Design review: a minibinder against Campylobacter coli TonB

The binder covers a patch on the C-terminal domain of Campylobacter coli TonB where a helix lies beside a strand. Both elements mix hydrophobic side chains with charged ones, mostly lysines.

Target sequence: EFLKEIKSAIDEALIYPRQARKMRMSGEVLVEFTWTKEKKLENLKILKPSKYDFLNKSALETIRIASKKFPQYEKTFHIKIPLVYKLS

Starting minibinder, 65 residues: NMITVMKKAKTEKEAEKIKKEVEKEIEELLKKYEGYSKLQGHLFELTPGDKKIYVYIASIVPKNN

In silico complex, binder last:
């Protein structure tokens, strides 16, 4: 359903950057955004950064890319989600 | 063919519980389905309207050859 489609879009966009993997950067980035019923991504920001700016930027870009495939919904949603970058 | 396990909770304490439950179900599915690997689970904190809910979703997918 709606949440499964959002997860699928995020999973498709969530790419562990090659440079980060080679340098063994790992961590978790907690992001927050709003998905409006008008299909607009708003207020995208990091609530809790990882220690690597490269991962933090990748997390924001992941949400931007994924939102292009987010389905329309009847209500505006405020979403907080950790994106986890783990080696292996 | 992706297999997804999802549970919802209303409190942060329940969210910790459902995360453990979902991960346990995923591990059992990995034992049952050879050739599958786990995608990372995601914990969503959602506020549709005025009430907050937590949703944990994890999936397994076939490995690429």
């Amino acid at each position: 359903e709606f949440l499964k489609e959002i997860k699928s879009a995020i999973d498709e966009a969530l790419i562990y950057p090659r440079q980060a993997r080679k340098m063994r950067m790992s961590g978790e980035v907690l992001v927050e955004f709003t998905w409006t019923k008008e299909k607009k991504l708003e207020n995208l920001k990091i609530l809790k950064p990882s220690k690597y700016d490269f991962l933090n930027k990748s997390a924001l870009e992941t949400i931007r890319i994924a939102s292009k495939k987010f389905p329309q919904y009847e209500k505006t949603f405020h979403i907080k989600i950790p994106l986890v970058y783990k080696l292996s | 063919n992706m297999i997804t396990v999802m549970k919802k909770a209303k409190t942060e304490k329940e969210a910790e519980k459902i995360k453990k439950e979902v991960e346990k179900e995923i591990e059992e599915l990995l034992k049952k389905y050879e050739g599958y690997s786990k995608l990372q689970g995601h914990l969503f904190e959602l506020t549709p309207g005025d009430k907050k809910i937590y949703v944990y979703i994890a999936s397994i997918v076939p490995k690429n050859n």

All structures and binding outcomes here are computed, with no measurement behind them. The starting design, which cannot be placed reliably on TonB, is the first lead. Each candidate is made from the current lead and compared with it.

Candidate 1. The predicted binding call for V55L is no change. This mutation in the binder's fourth strand swaps one hydrophobic side chain for a slightly larger one. The binder's placement stays uncertain, and the mutation is not kept.

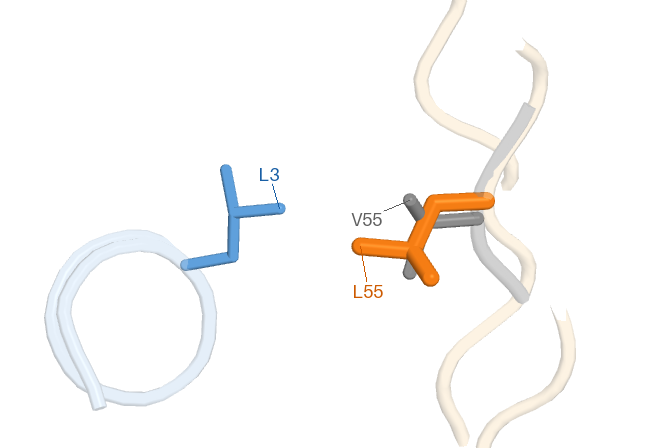
V55L near target L3, with the old side chain in gray, the new one in orange and the target residue in blue. Only one of the repeated predictions is pictured each time, with dashes for its possible hydrogen bonds; the description keeps to bonds found in a majority of the models.

Candidate 2. Here is the call for M2K, E12K, Q40K and T47Q: predicted binding is flat. Lysines in the binder's loops and first helix add positive charge, while position 47 on its third strand stays polar. No dependable pose emerges, and the starting design remains the lead.

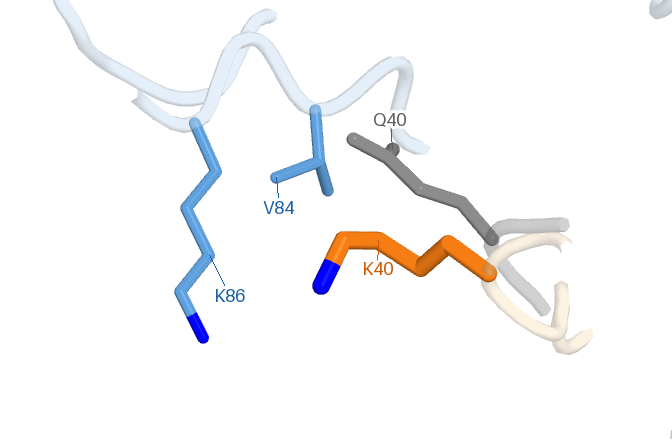
Q40K with target V84 and K86.

Candidate 3. Engineered into the current lead, Q40A, H42W, P48D and I57L are predicted to preserve binding. The binder now has a defined pose. On its third strand, W42 rests against target K7, I10, I81 and L83, and D48 forms a salt bridge with target K75. Loop residue A40 meets target V84, and L57 on the fourth strand meets target K7. These plausible contacts do not explain the lack of a gain, and the set is not carried forward.

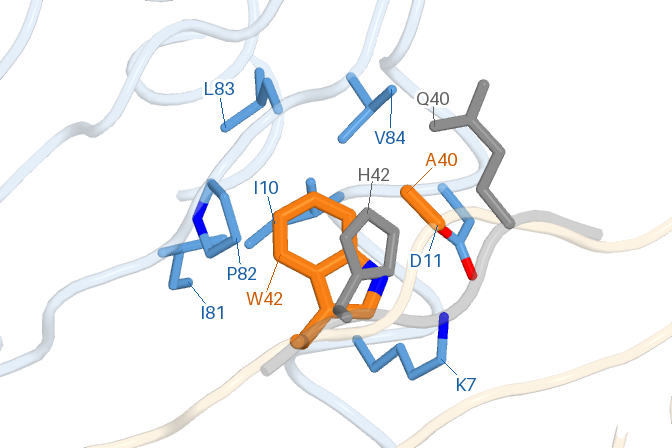
H42W and Q40A with target residues including K7, I10, I81, L83 and V84.

Candidate 4. The variant with E12K, S37E, K38R and Q40K is assessed here, and its predicted binding is weaker than that of the current lead. The mutations alter charged and polar groups on the binder's first helix, second strand and following loop. With neither design reliably docked, no contact accounts for the loss. The lead stands.

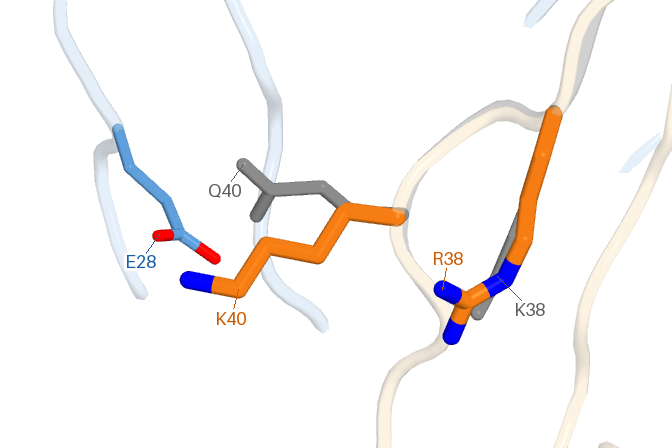
Q40K and K38R with target E28, the old binder laid onto the new pose.

Candidate 5. Next are Q40I, H42D, E45W and V55F. Predicted verdict: loss. Binder position 42 becomes acidic, while hydrophobic bulk is added to the loop and the third and fourth strands. The pose is still unresolved, leaving the cause open, and all four are dropped.

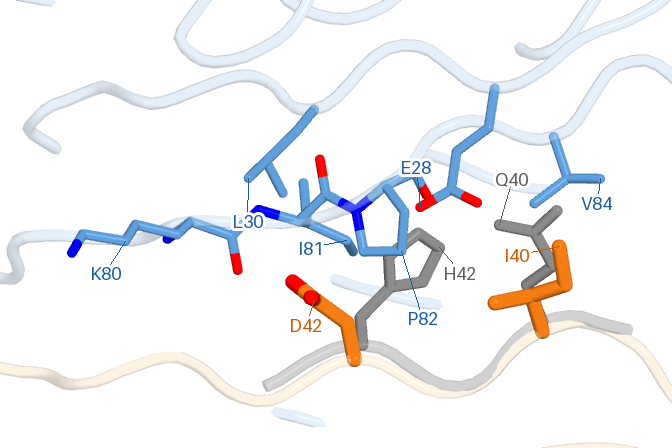
H42D and Q40I with target residues including K80, I81, P82 and V84, the old binder overlaid on the new pose.

Candidate 6. The predicted binding call for H42F is a gain. The binder settles into a defined pose, with F42 on its third strand nestled against K7 and I10 of the target helix and I81 and L83 of the target strand. A nonpolar ring probably suits this largely hydrophobic junction better than histidine does. Tryptophan reaches the same residues in candidate 3 without a gain, perhaps because of its size or its companion mutations. H42F becomes the current lead.

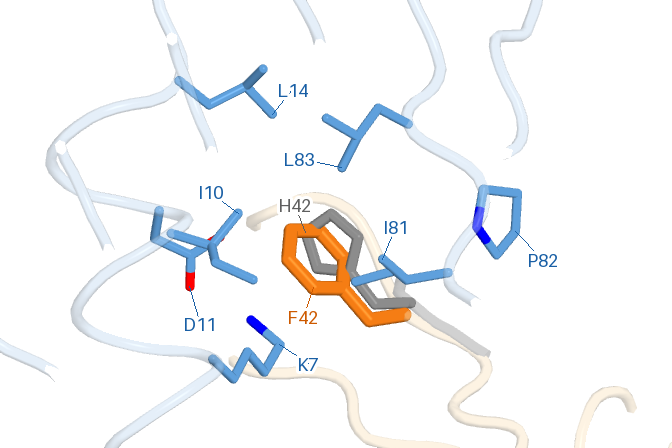
H42F with target residues including K7, I10, L14, I81 and L83.

Candidate 7. Here is the call for T4I, Q40A and P48D: predicted binding is down. Binder I4 still touches target K4, but A40 lacks glutamine's hydrogen bond to the backbone of target V84. D48 trades proline's packing against target F77 for a salt bridge with target K75. Binder E45 and T47 also lose their backbone hydrogen bonds to target K80 and H78, so weakened strand pairing may outweigh the new charge pair. The lead is unchanged.

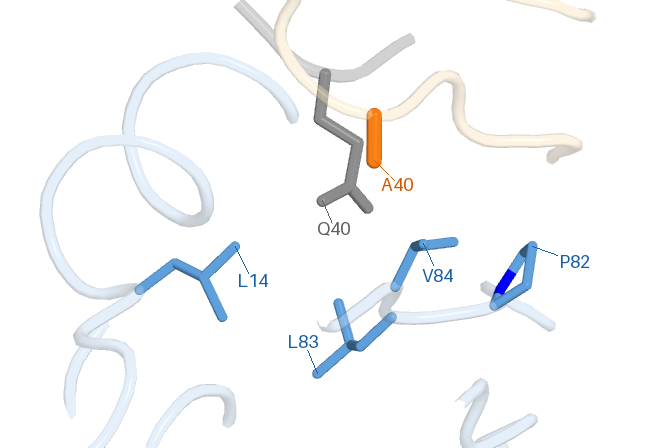
Q40A with target L14, P82, L83 and V84.

Candidate 8. Built into the current lead, E45V, P48W and A58W are predicted to loosen binding. Binder V45 keeps the backbone bond to target K80 but gives up glutamate's salt bridge and packing there. W48 lies against target K75 and F77, while W58 only grazes target K7, as alanine does. Binder F44 and L46 lose contact with target I79 and F77, respectively. These third-strand losses plausibly outweigh new contacts near the binder's N-terminus. None of the mutations is kept.

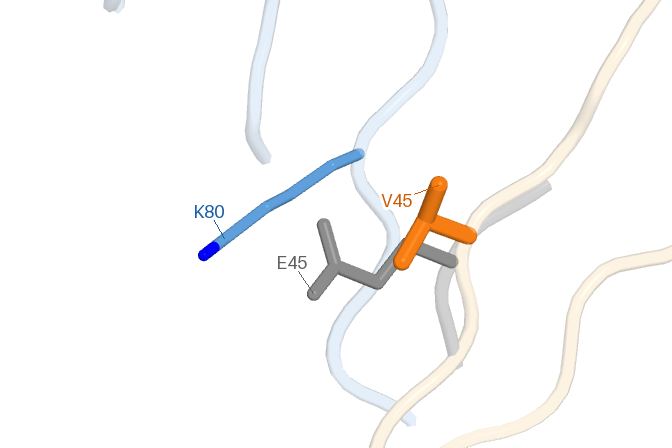
E45V with target K80.

Candidate 9. The variant assessed here carries T4D, P48L and I57F, and its modelled binding is weaker than the current lead's. Binder D4 leaves target K4, and F57 keeps target K7 but loses L3. Although L48 reaches target Y73 as well as F77, binder F42 loses target I10 and I81, and binder L39 loses target D11. Poorer seating of the F42 ring is a likely cause, though no single mutation can be blamed. The lead stays.

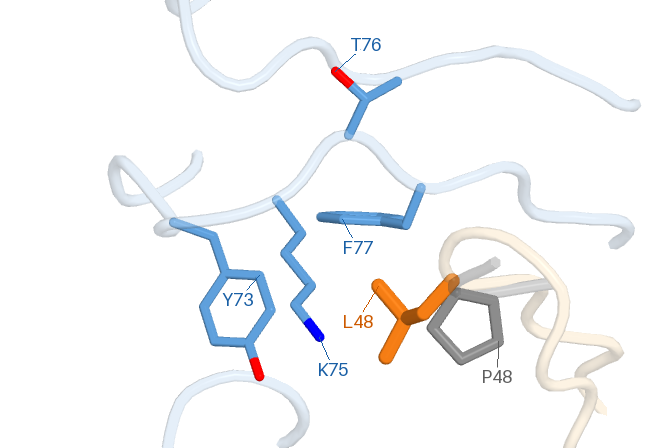
P48L with target Y73, K75, T76 and F77.

Candidate 10. Next is I53T. Predicted verdict: neutral. Neither side chain at this fourth-strand position engages TonB consistently, which may be why a polar residue is tolerated. Nearby shifts, including binder K52 approaching the like-charged target K80, have no clear net effect. The mutation is not retained.

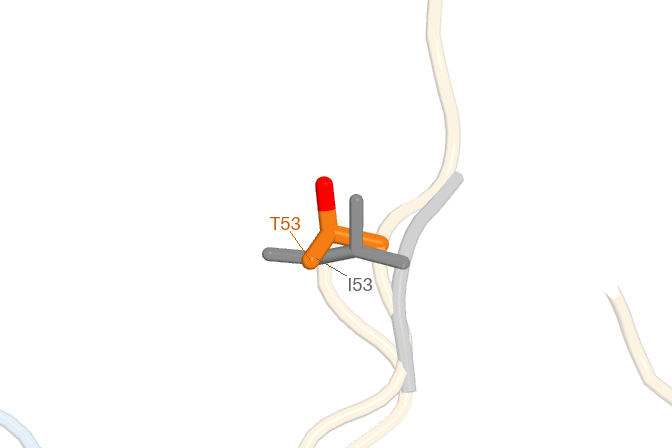
I53T, with no target residue close enough to draw.

Candidate 11. The predicted binding call for I18A is no change. This position in the binder's first helix has no lasting contact with TonB before or after, so trimming it presumably costs the interface little. Binder F44 picks up target I10 without evident benefit, and the lead remains H42F alone.

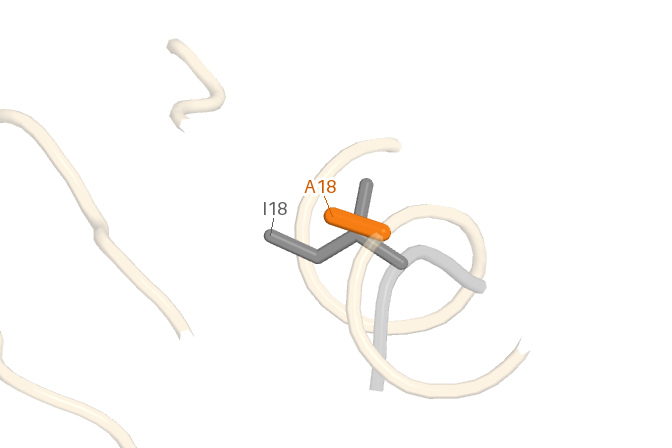
I18A, with no target residue within drawing range.

Candidate 12. Here is the call for F44L: predicted binding is flat. On the binder's third strand, phenylalanine spans target I6, K7, I79 and I81, whereas the smaller leucine reaches only I81. Contacts shift both ways elsewhere, and a new backbone hydrogen bond between binder G49 and target T76 may help compensate. The lead keeps F44.

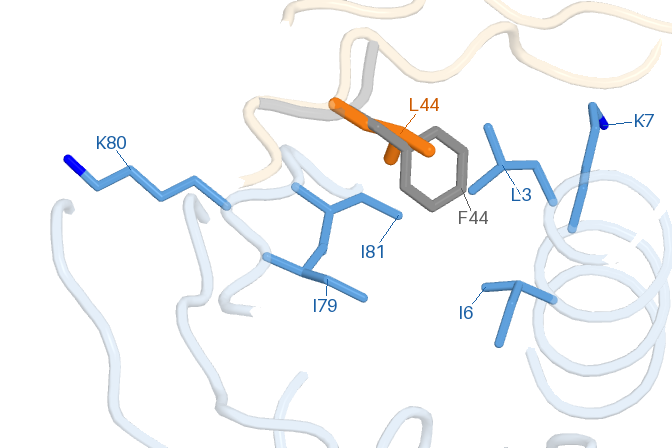
F44L with target L3, I6, K7, I79, K80 and I81.

Candidate 13. Engineered into the current lead, M2S, P48H and S59N are predicted to tighten binding by a large margin. Binder H48 keeps proline's contact with target F77, adds packing against K75 and hydrogen-bonds to the backbone of target T76. N59 preserves serine's hydrogen bond to target K7, and S2 gives up only a glancing contact with target S8. Binder F44 loses target I79. Histidine is the likeliest contributor, since aspartate, tryptophan and leucine at position 48 all lack that bond to T76, but no candidate isolates it. All three mutations enter the lead.

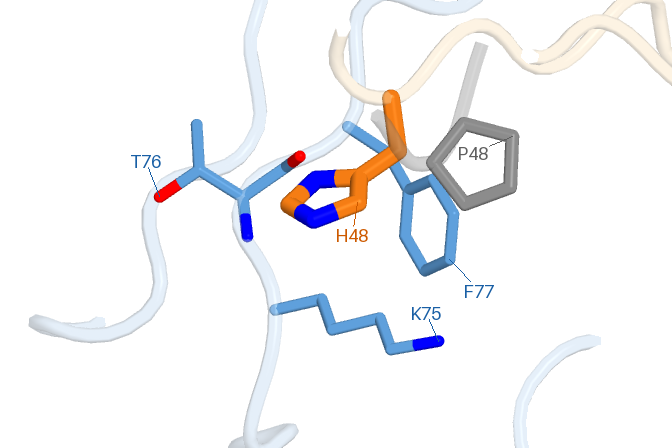
P48H with target K75, T76 and F77.

Candidate 14. The variant with M6K, E12K, K51E and A58G is assessed here, and its predicted binding is stronger than the current lead's. On the binder's first strand, position 6 goes from brushing target K4 to brushing target E1. On the fourth, G58 loses alanine's marginal contact with target K7. Binder positions 12 and 51 make no persistent contact either way. The contacts do not explain this gain, and all four mutations are carried forward.

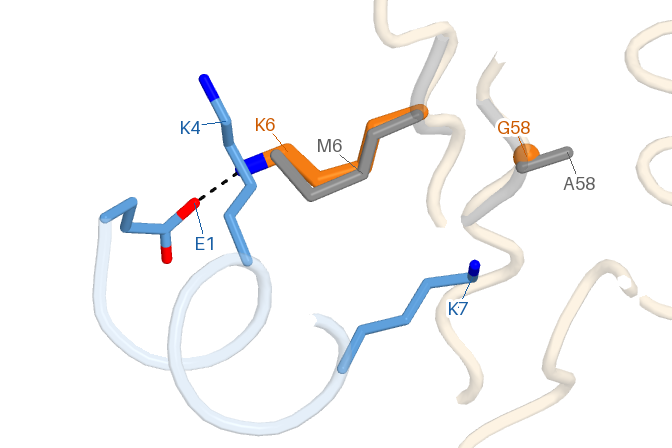
M6K and A58G with target E1, K4 and K7.

Candidate 15. Next are T4W, L46F and T47Q. Predicted verdict: a large loss. Binder W4 packs more fully against target K4, but F46 loses target I79 while keeping L3 and F77, and Q47 loses the backbone pairing with target H78. Binder H48 lets go of target K75 and T76, and the hydrogen bond from binder Q40 moves from target V84 to P82. The bulkier side chains may displace the third strand, even though binder F44 regains target I79. The set is dropped.

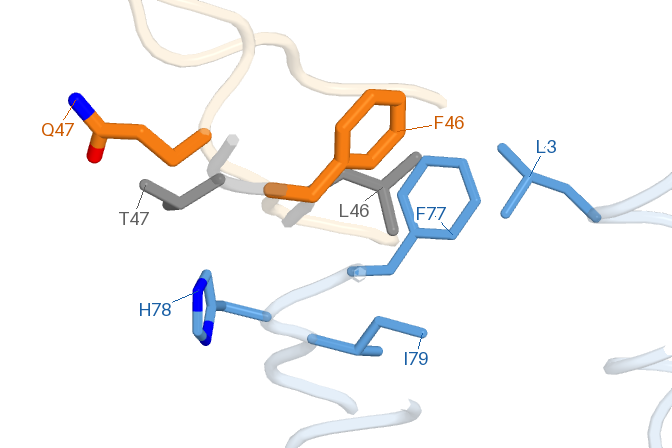
L46F and T47Q with target L3, F77, H78 and I79.

The best design is candidate 14, which carries M2S, M6K, E12K, H42F, P48H, K51E, A58G and S59N. Its interface is modelled with confidence, and its predicted binding is far better than that of the starting design.

Final sequence: NSITVKKKAKTKKEAEKIKKEVEKEIEELLKKYEGYSKLQGFLFELTHGDEKIYVYIGNIVPKNN

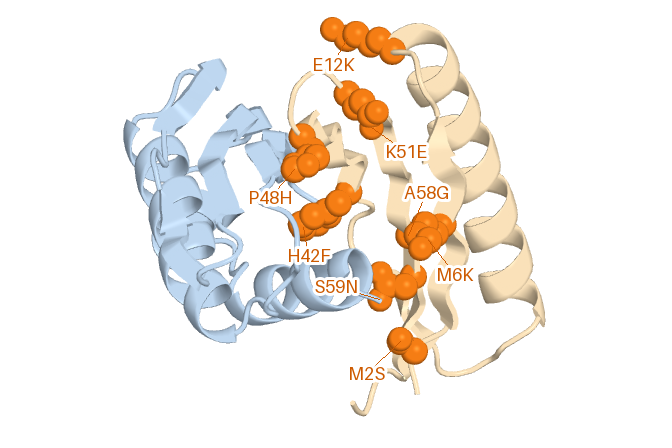
The final complex, with the target in pale blue, the binder in pale orange and side chains that differ from the start as orange spheres.

The predictions favor a binder whose third strand pairs with the TonB strand, through backbone hydrogen bonds from binder E45 and T47 to target K80 and H78, while hydrophobic side chains cover the junction with the target helix. Phenylalanine at binder position 42 has the clearest support, and in the final design it contacts target K7, I10, L14, I81 and L83. Position 44 accepts phenylalanine or leucine, and the aliphatic binder residues L46, V55 and I57 gather around target L3.

Around this core, the favored design uses polar side chains. Binder Q40 and H48 hydrogen-bond to the target backbone at V84 and T76, binder E45 forms a salt bridge with target K80, and binder N59 hydrogen-bonds to target K7. The predictions disfavor combinations that break the strand pairing, remove the E45 salt bridge or unseat F42. Phenylalanine at binder position 46 or 57 also calls for caution, although each is tested only alongside other mutations.